Nanobody mutations against a plasmid maintenance system killer protein

The target is the plasmid maintenance system killer protein from Lactobacillales.

Target sequence: MEYFGETVKLTKVLNDARLRVKKFGSDHSKRIGQRLSEFESASTLDDISRLPPARLHPLHGNYDNHFAVDVGPNWRMIIEGYDRFDELTTKPADAVTIVIVKIEDYH

Starting nanobody, numbered sequentially along the chain: QLQLVESGGGLVQAGGSMRLSCAASGFIAPYEMGWHRQAPGKQRELVAKIFRRITRYDDSVKGRFTISRDNTKNTVYLQMNSLKVEDTAVYYCAAEGLDVDDDSLYWGQGTQVTVSS

All structures and outcomes here are computed predictions, plausible but untested by experiment.

Is the starting binder improved by mutating arginine 53 to glycine?

Prediction: It appears not; modelled binding is about the same. In CDR2, Arg53 forms salt bridges with target Glu2 and Asp86 and a hydrogen bond to target Thr97, all of which glycine gives up. New CDR3 contacts, including a salt bridge from binder Glu96 to target Lys12, may compensate. The starting binder remains the parent, the best design so far and the basis for the next.

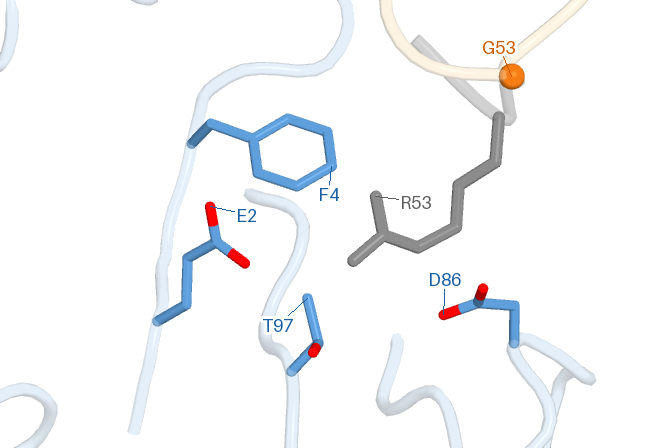
Arginine 53 to glycine near target Glu2, Asp86 and Thr97, with the old side chain gray, the new residue orange and the target blue. Only one of the repeated predictions is pictured each time, with dashes for its possible hydrogen bonds; the discussion ignores those that don't recur across predictions.

What is the effect of phenylalanine 51 to isoleucine on binding?

Prediction: Neutral. The CDR2 phenylalanine lies against target Glu6, Thr7, Val8 and Thr11, whereas isoleucine meets target Phe4 and Glu6. One hydrophobic fit seems to substitute for another, and the parent is kept.

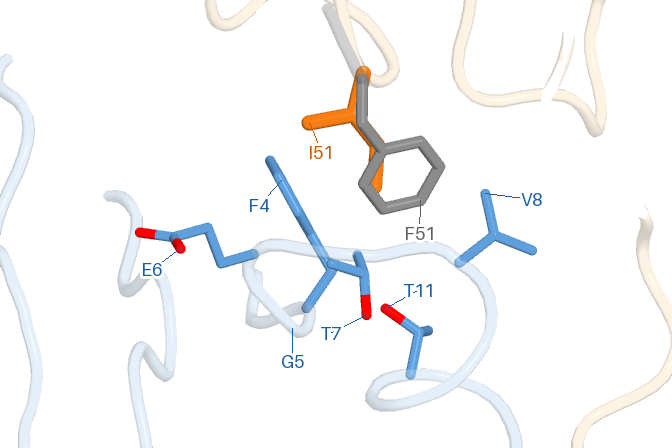
Phenylalanine 51 to isoleucine beside target Phe4, Glu6, Thr7, Val8 and Thr11.

How should a design with lysine 49 to threonine and phenylalanine 51 to valine rank against the parent?

Prediction: Far below it. In the parent's CDR2, Lys49 only grazes target Thr7, while Phe51 covers the patch around target Val8. Shortening both may remove too much packing, but the design cannot be placed reliably on the target, so its contacts offer no explanation.

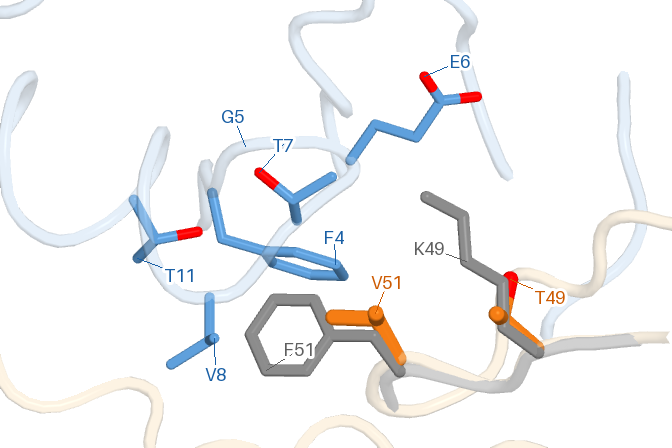
Lysine 49 to threonine and phenylalanine 51 to valine, overlaid on the parent's pose near target Thr7 and Val8.

In which direction do phenylalanine 51 to isoleucine and glycine 97 to serine together shift affinity?

Prediction: Upward; predicted affinity rises greatly. Ile51 trades the ring's contacts for target Phe4. In CDR3, Gly97 hardly reaches target Lys9, while Ser97 hydrogen-bonds through its backbone to target Lys12. Binder Leu98 also settles against target Val8, and binder Arg56 gains a hydrogen bond to target Tyr82. Since Ile51 alone is neutral, serine appears to make the difference in this pairing, perhaps by restraining the loop. This design becomes the parent.

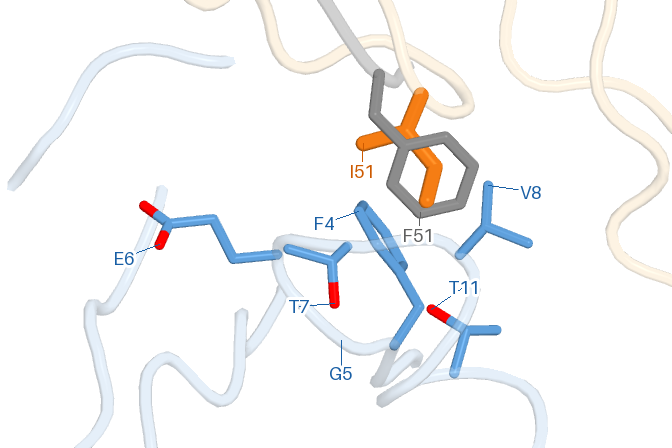
Phenylalanine 51 to isoleucine with target Phe4 through Val8 and Thr11.

Would arginine 52 to asparagine with valine 100 to aspartate tighten or loosen the grip on the target?

Prediction: Loosen it greatly, with no dependable bound arrangement modelled. In the parent, Arg52 of CDR2 pairs with target Glu2 and rests on Phe4, while Val100 of CDR3 lies against target Lys12, Asn15 and Asp16. Losing the positive charge could hurt, as could placing an acid beside Asp16.

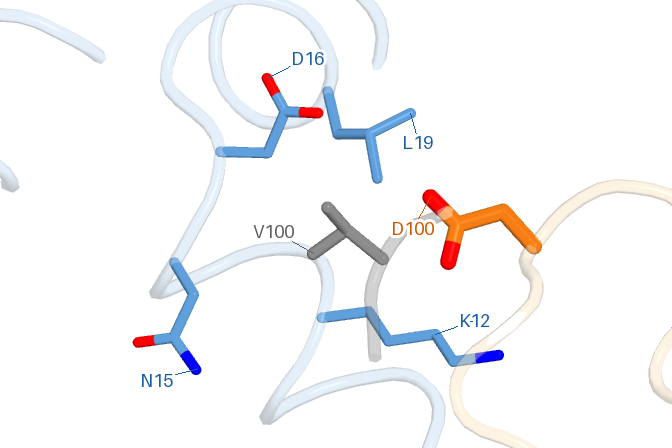
Valine 100 to aspartate, overlaid on the parent's pose near target Lys12, Asn15 and Asp16.

Is the binder improved by arginine 52 to lysine?

Prediction: It appears so. Lysine preserves both the salt bridge to target Glu2 and the packing against target Phe4, as suits a positive charge on a long hydrocarbon stem. The unchanged contacts do not explain its advantage. Lys52 is carried forward.

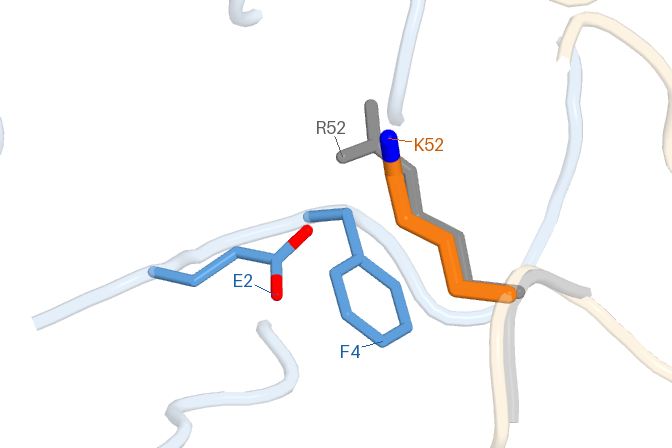
Arginine 52 to lysine beside target Glu2 and Phe4.

What is the effect of threonine 55 to proline with aspartate 99 to serine?

Prediction: Positive. Position 55 in CDR2 has no lasting target contact before or after, and position 99 in CDR3 only brushes target Lys12 either way. Binder Ile54 gains packing against target Asp86, so proline may help shape CDR2, though neither mutation is tested alone. Both pass into the new parent.

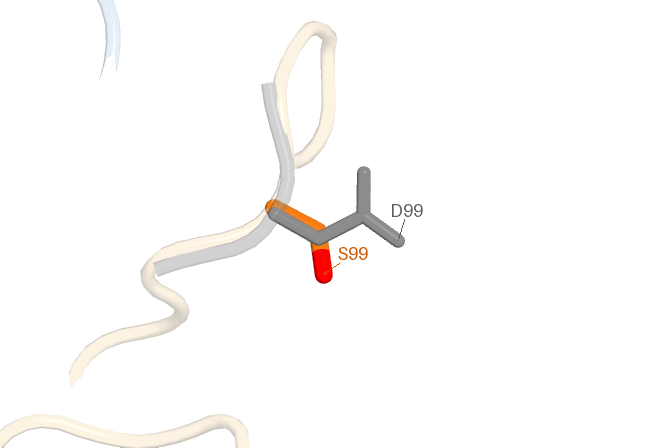
Aspartate 99 to serine, with no target residue near enough to show.

Where does a design with isoleucine 51 to valine rank against the parent?

Prediction: Below it. Isoleucine reaches both Phe4 and Thr7 of the target, while valine, a carbon shorter, holds only Phe4. The smaller side chain probably underfills this spot, and Ile51 stays.

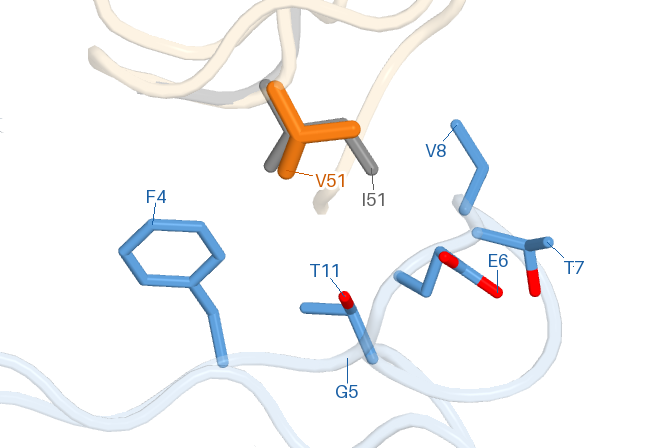
Isoleucine 51 to valine near target Phe4, Thr7 and Val8.

Which way does affinity move with lysine 49 to asparagine and isoleucine 54 to histidine?

Prediction: Downward; computed affinity drops sharply. Asn49 loses a faint touch on target Glu6 and Thr7. His54 keeps isoleucine's contacts with target Phe4, Tyr82 and Val99 but not Asp86, and it hydrogen-bonds to Tyr82 while binder Arg56 ceases to. A polar ring may suit this largely hydrophobic patch poorly, although either mutation could be responsible.

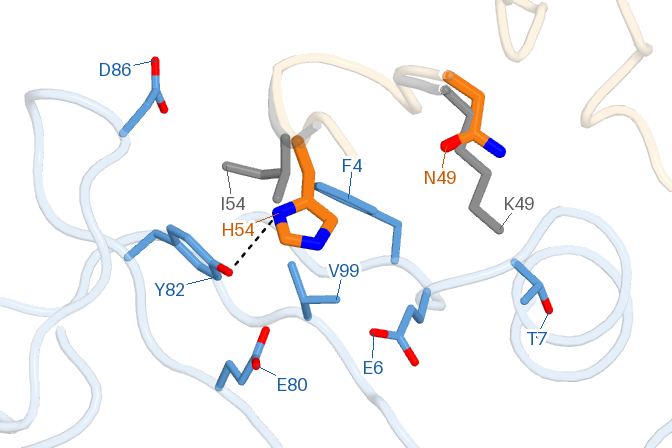
Lysine 49 to asparagine and isoleucine 54 to histidine among target Phe4, Glu6, Tyr82 and Val99.

Would isoleucine 51 to phenylalanine with valine 100 to aspartate tighten or loosen the grip?

Prediction: Loosen it, by a large modelled margin. Phe51 adds contact with target Val8 and Thr11, but Asp100 gives up valine's packing on target Lys12 and Asp16. Binder Lys52 also parts from target Glu2, and binder Ile54 from target Asp86 and Val99. Repulsion from Asp16 and a displaced CDR2 are both plausible causes.

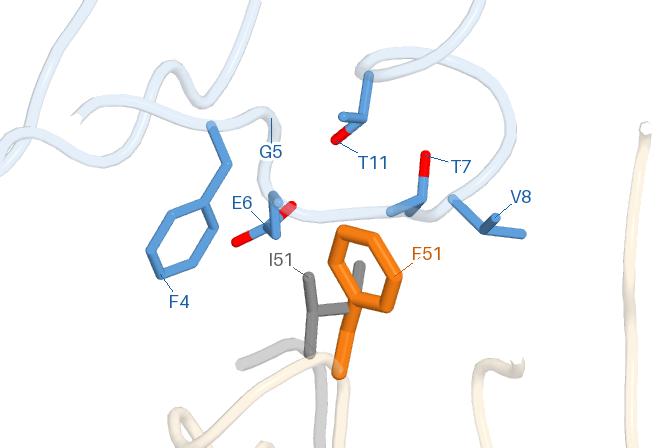
Isoleucine 51 to phenylalanine beside target Phe4, Thr7, Val8 and Thr11.

Does serine 99 to lysine improve the binder?

Prediction: It appears not; expected binding hardly changes. Both residues merely skim target Lys12, so the added charge probably stays too far away to matter. The parent keeps Ser99.

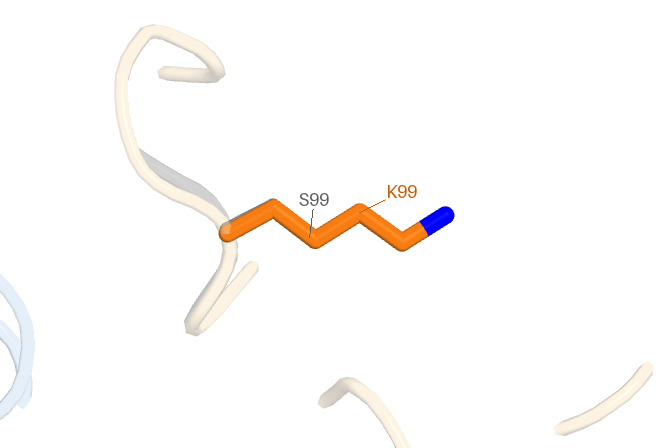
Serine 99 to lysine, with no target residue close enough to draw.

How do arginine 53 to alanine and valine 100 to lysine affect binding?

Prediction: Negatively, and strongly so. Alanine cannot make arginine's salt bridges to target Glu2 and Asp86 or its hydrogen bond to target Thr97. Lys100 gains a salt bridge to target Asp16 but loses valine's packing on target Lys12. The new charge pair apparently fails to cover the combined losses.

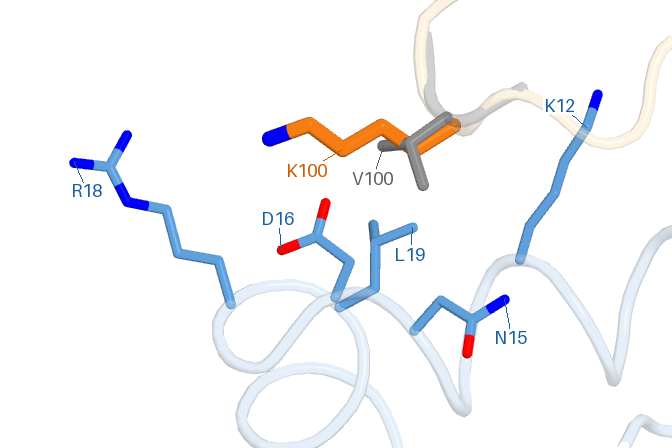
Valine 100 to lysine near target Lys12, Asn15 and Asp16.

How should a design with aspartate 103 to lysine rank against the parent?

Prediction: About level with it. Asp103 in CDR3 forms a salt bridge with target Lys12, which lysine scarcely touches. The bridge seems dispensable, as charge pairs open to water often are. Asp103 is retained.

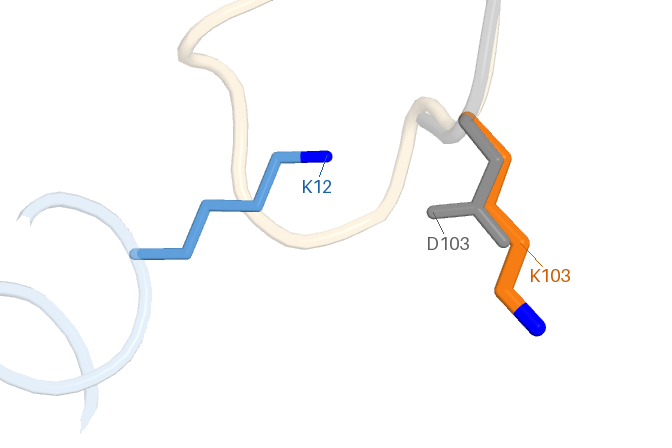
Aspartate 103 to lysine beside target Lys12.

In which direction do glutamate 32 to alanine and isoleucine 51 to methionine shift affinity?

Prediction: Downward; affinity is expected to drop. Glu32 in CDR1 leans on target Val8, which alanine hardly reaches. Met51 keeps contact with target Phe4 and Thr7 and extends to Val8, while binder Arg56 loses its packing on target Glu6. Lost packing or methionine's flexibility could account for the decline.

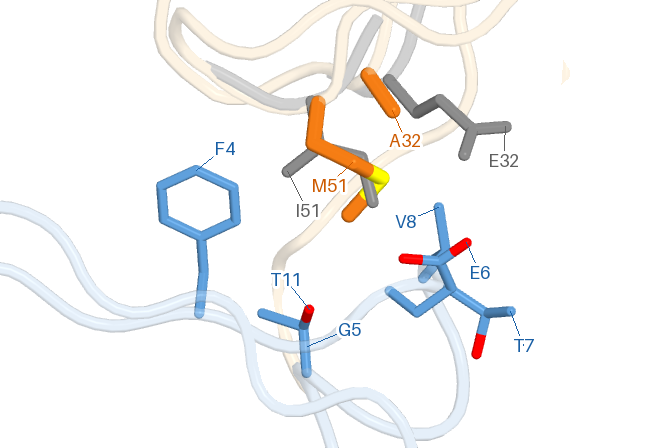
Glutamate 32 to alanine and isoleucine 51 to methionine near target Phe4, Thr7 and Val8.

Would arginine 53 to tyrosine tighten or loosen the grip?

Prediction: Loosen it, as modelled. Tyrosine still rests against target Asp86 but forfeits the salt bridges to it and Glu2, along with the hydrogen bond to target Thr97. Positive charge seems useful here in this parent, although the starting binder, whose CDR3 contacts rearrange, tolerates glycine.

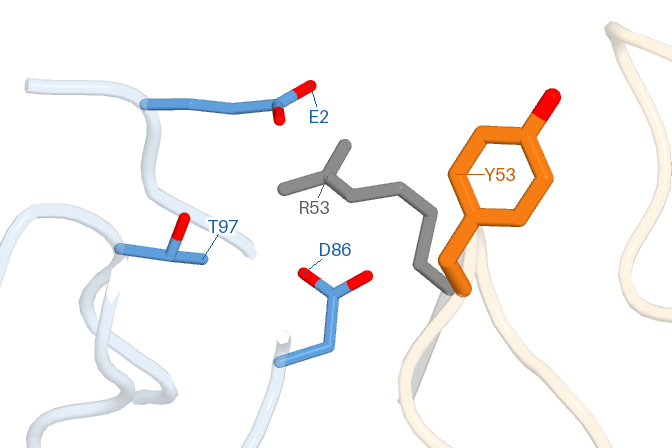
Arginine 53 to tyrosine among target Glu2, Asp86 and Thr97.

Is the binder improved by isoleucine 51 to histidine with serine 97 to tyrosine?

Prediction: It appears not; predicted binding is far worse. His51 leaves target Phe4 for Val8 and a hydrogen bond to Thr11, and Tyr97 loses the backbone bond to target Lys12. Binder Glu96 and Leu98 pick up target Lys9, while binder Lys52 and Ile54 shed contacts. The pattern suggests a shifted binder, which either mutation might cause.

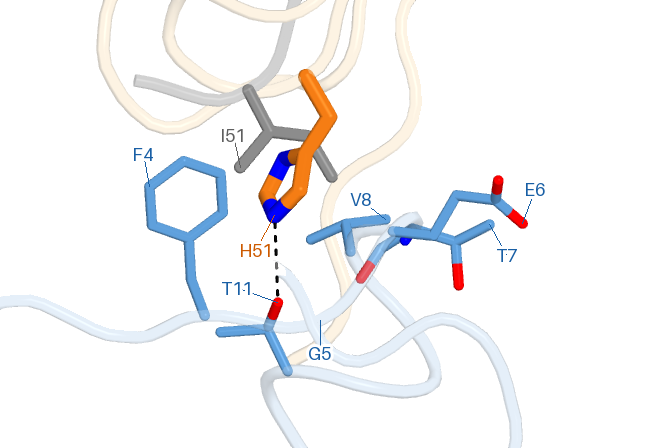
Isoleucine 51 to histidine beside target Phe4, Thr7, Val8 and Thr11.

What is the effect of serine 99 to aspartate with valine 100 to glutamine?

Prediction: Negative. Position 99 still just brushes target Lys12, and Gln100 lies against target Lys12 and Asp16 as valine does. The contacts leave this decline unexplained.

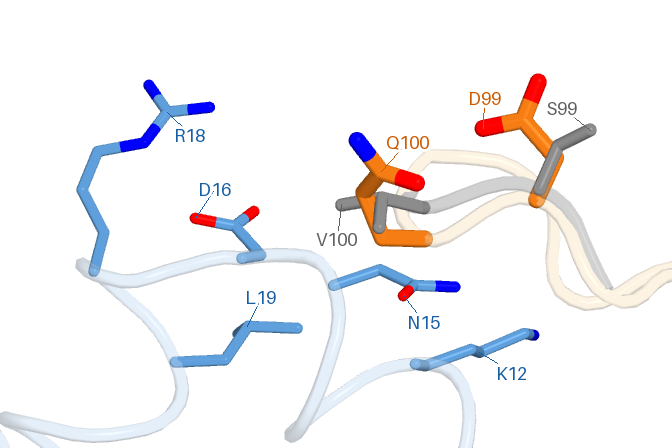
Serine 99 to aspartate and valine 100 to glutamine near target Lys12, Asn15 and Asp16.

Where does a design with arginine 53 to tyrosine and serine 99 to aspartate rank against the parent?

Prediction: Below it. Tyr53 loses arginine's polar links to target Glu2, Asp86 and Thr97, while Asp99 gains a backbone hydrogen bond to target Lys12. Tyrosine alone gives a similar decline, so it is probably the main cause.

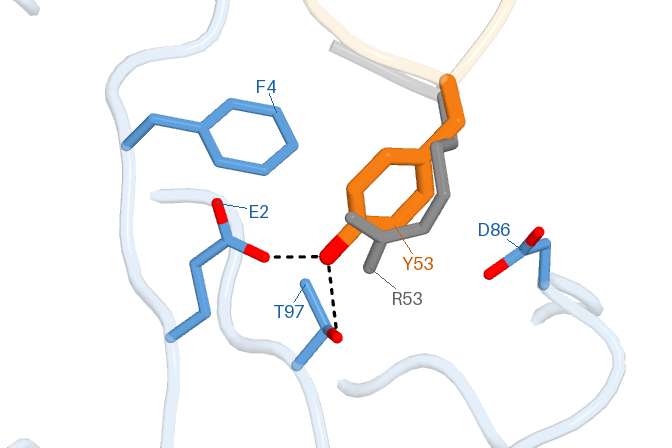
Arginine 53 to tyrosine with target Glu2, Phe4, Asp86 and Thr97.

Which way does serine 97 to aspartate shift affinity?

Prediction: Downward; modelled affinity falls. Both residues hydrogen-bond through the backbone to target Lys12, so that contact does not account for the difference. A small, uncharged side chain may simply fit the loop better.

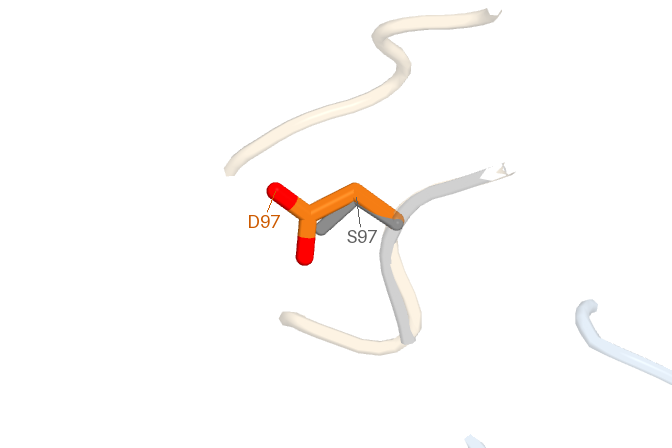
Serine 97 to aspartate, with no target residue within drawing range.

The best design overall carries phenylalanine 51 to isoleucine, arginine 52 to lysine, threonine 55 to proline, glycine 97 to serine and aspartate 99 to serine. It is predicted to bind far better than the starting nanobody, and its interface is modelled with confidence.

Final sequence: QLQLVESGGGLVQAGGSMRLSCAASGFIAPYEMGWHRQAPGKQRELVAKIIKRIPRYDDSVKGRFTISRDNTKNTVYLQMNSLKVEDTAVYYCAAESLSVDDDSLYWGQGTQVTVSS

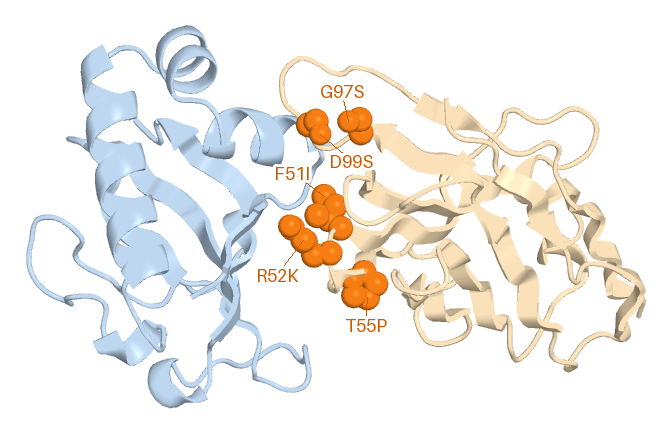
The final complex, with the target pale blue, the binder pale orange and side chains that differ from the start as orange spheres.

Against this target, the predictions favor a CDR2 that mixes positive charge with hydrophobic packing. Binder Lys52 and Arg53 meet target Glu2, Arg53 also reaches target Asp86, and Arg56, which is never varied, pairs with target Glu6 and Glu80. Isoleucine suits position 51, against target Phe4 and Thr7, and position 54, against target Phe4, Tyr82 and Val99.

Along the target helix, they favor a small, neutral serine at binder position 97 and hydrophobic packing from Leu98 and Val100, with binder Glu32 resting on target Val8. Binder Pro55 and Ser99 help as a pair, and positions 99 and 103 each tolerate lysine. The predictions disfavor valine at 51, tyrosine at 53 and aspartate at 97. Polar or charged replacements for Ile54 and Val100 also fare poorly, though that evidence comes only from paired mutations.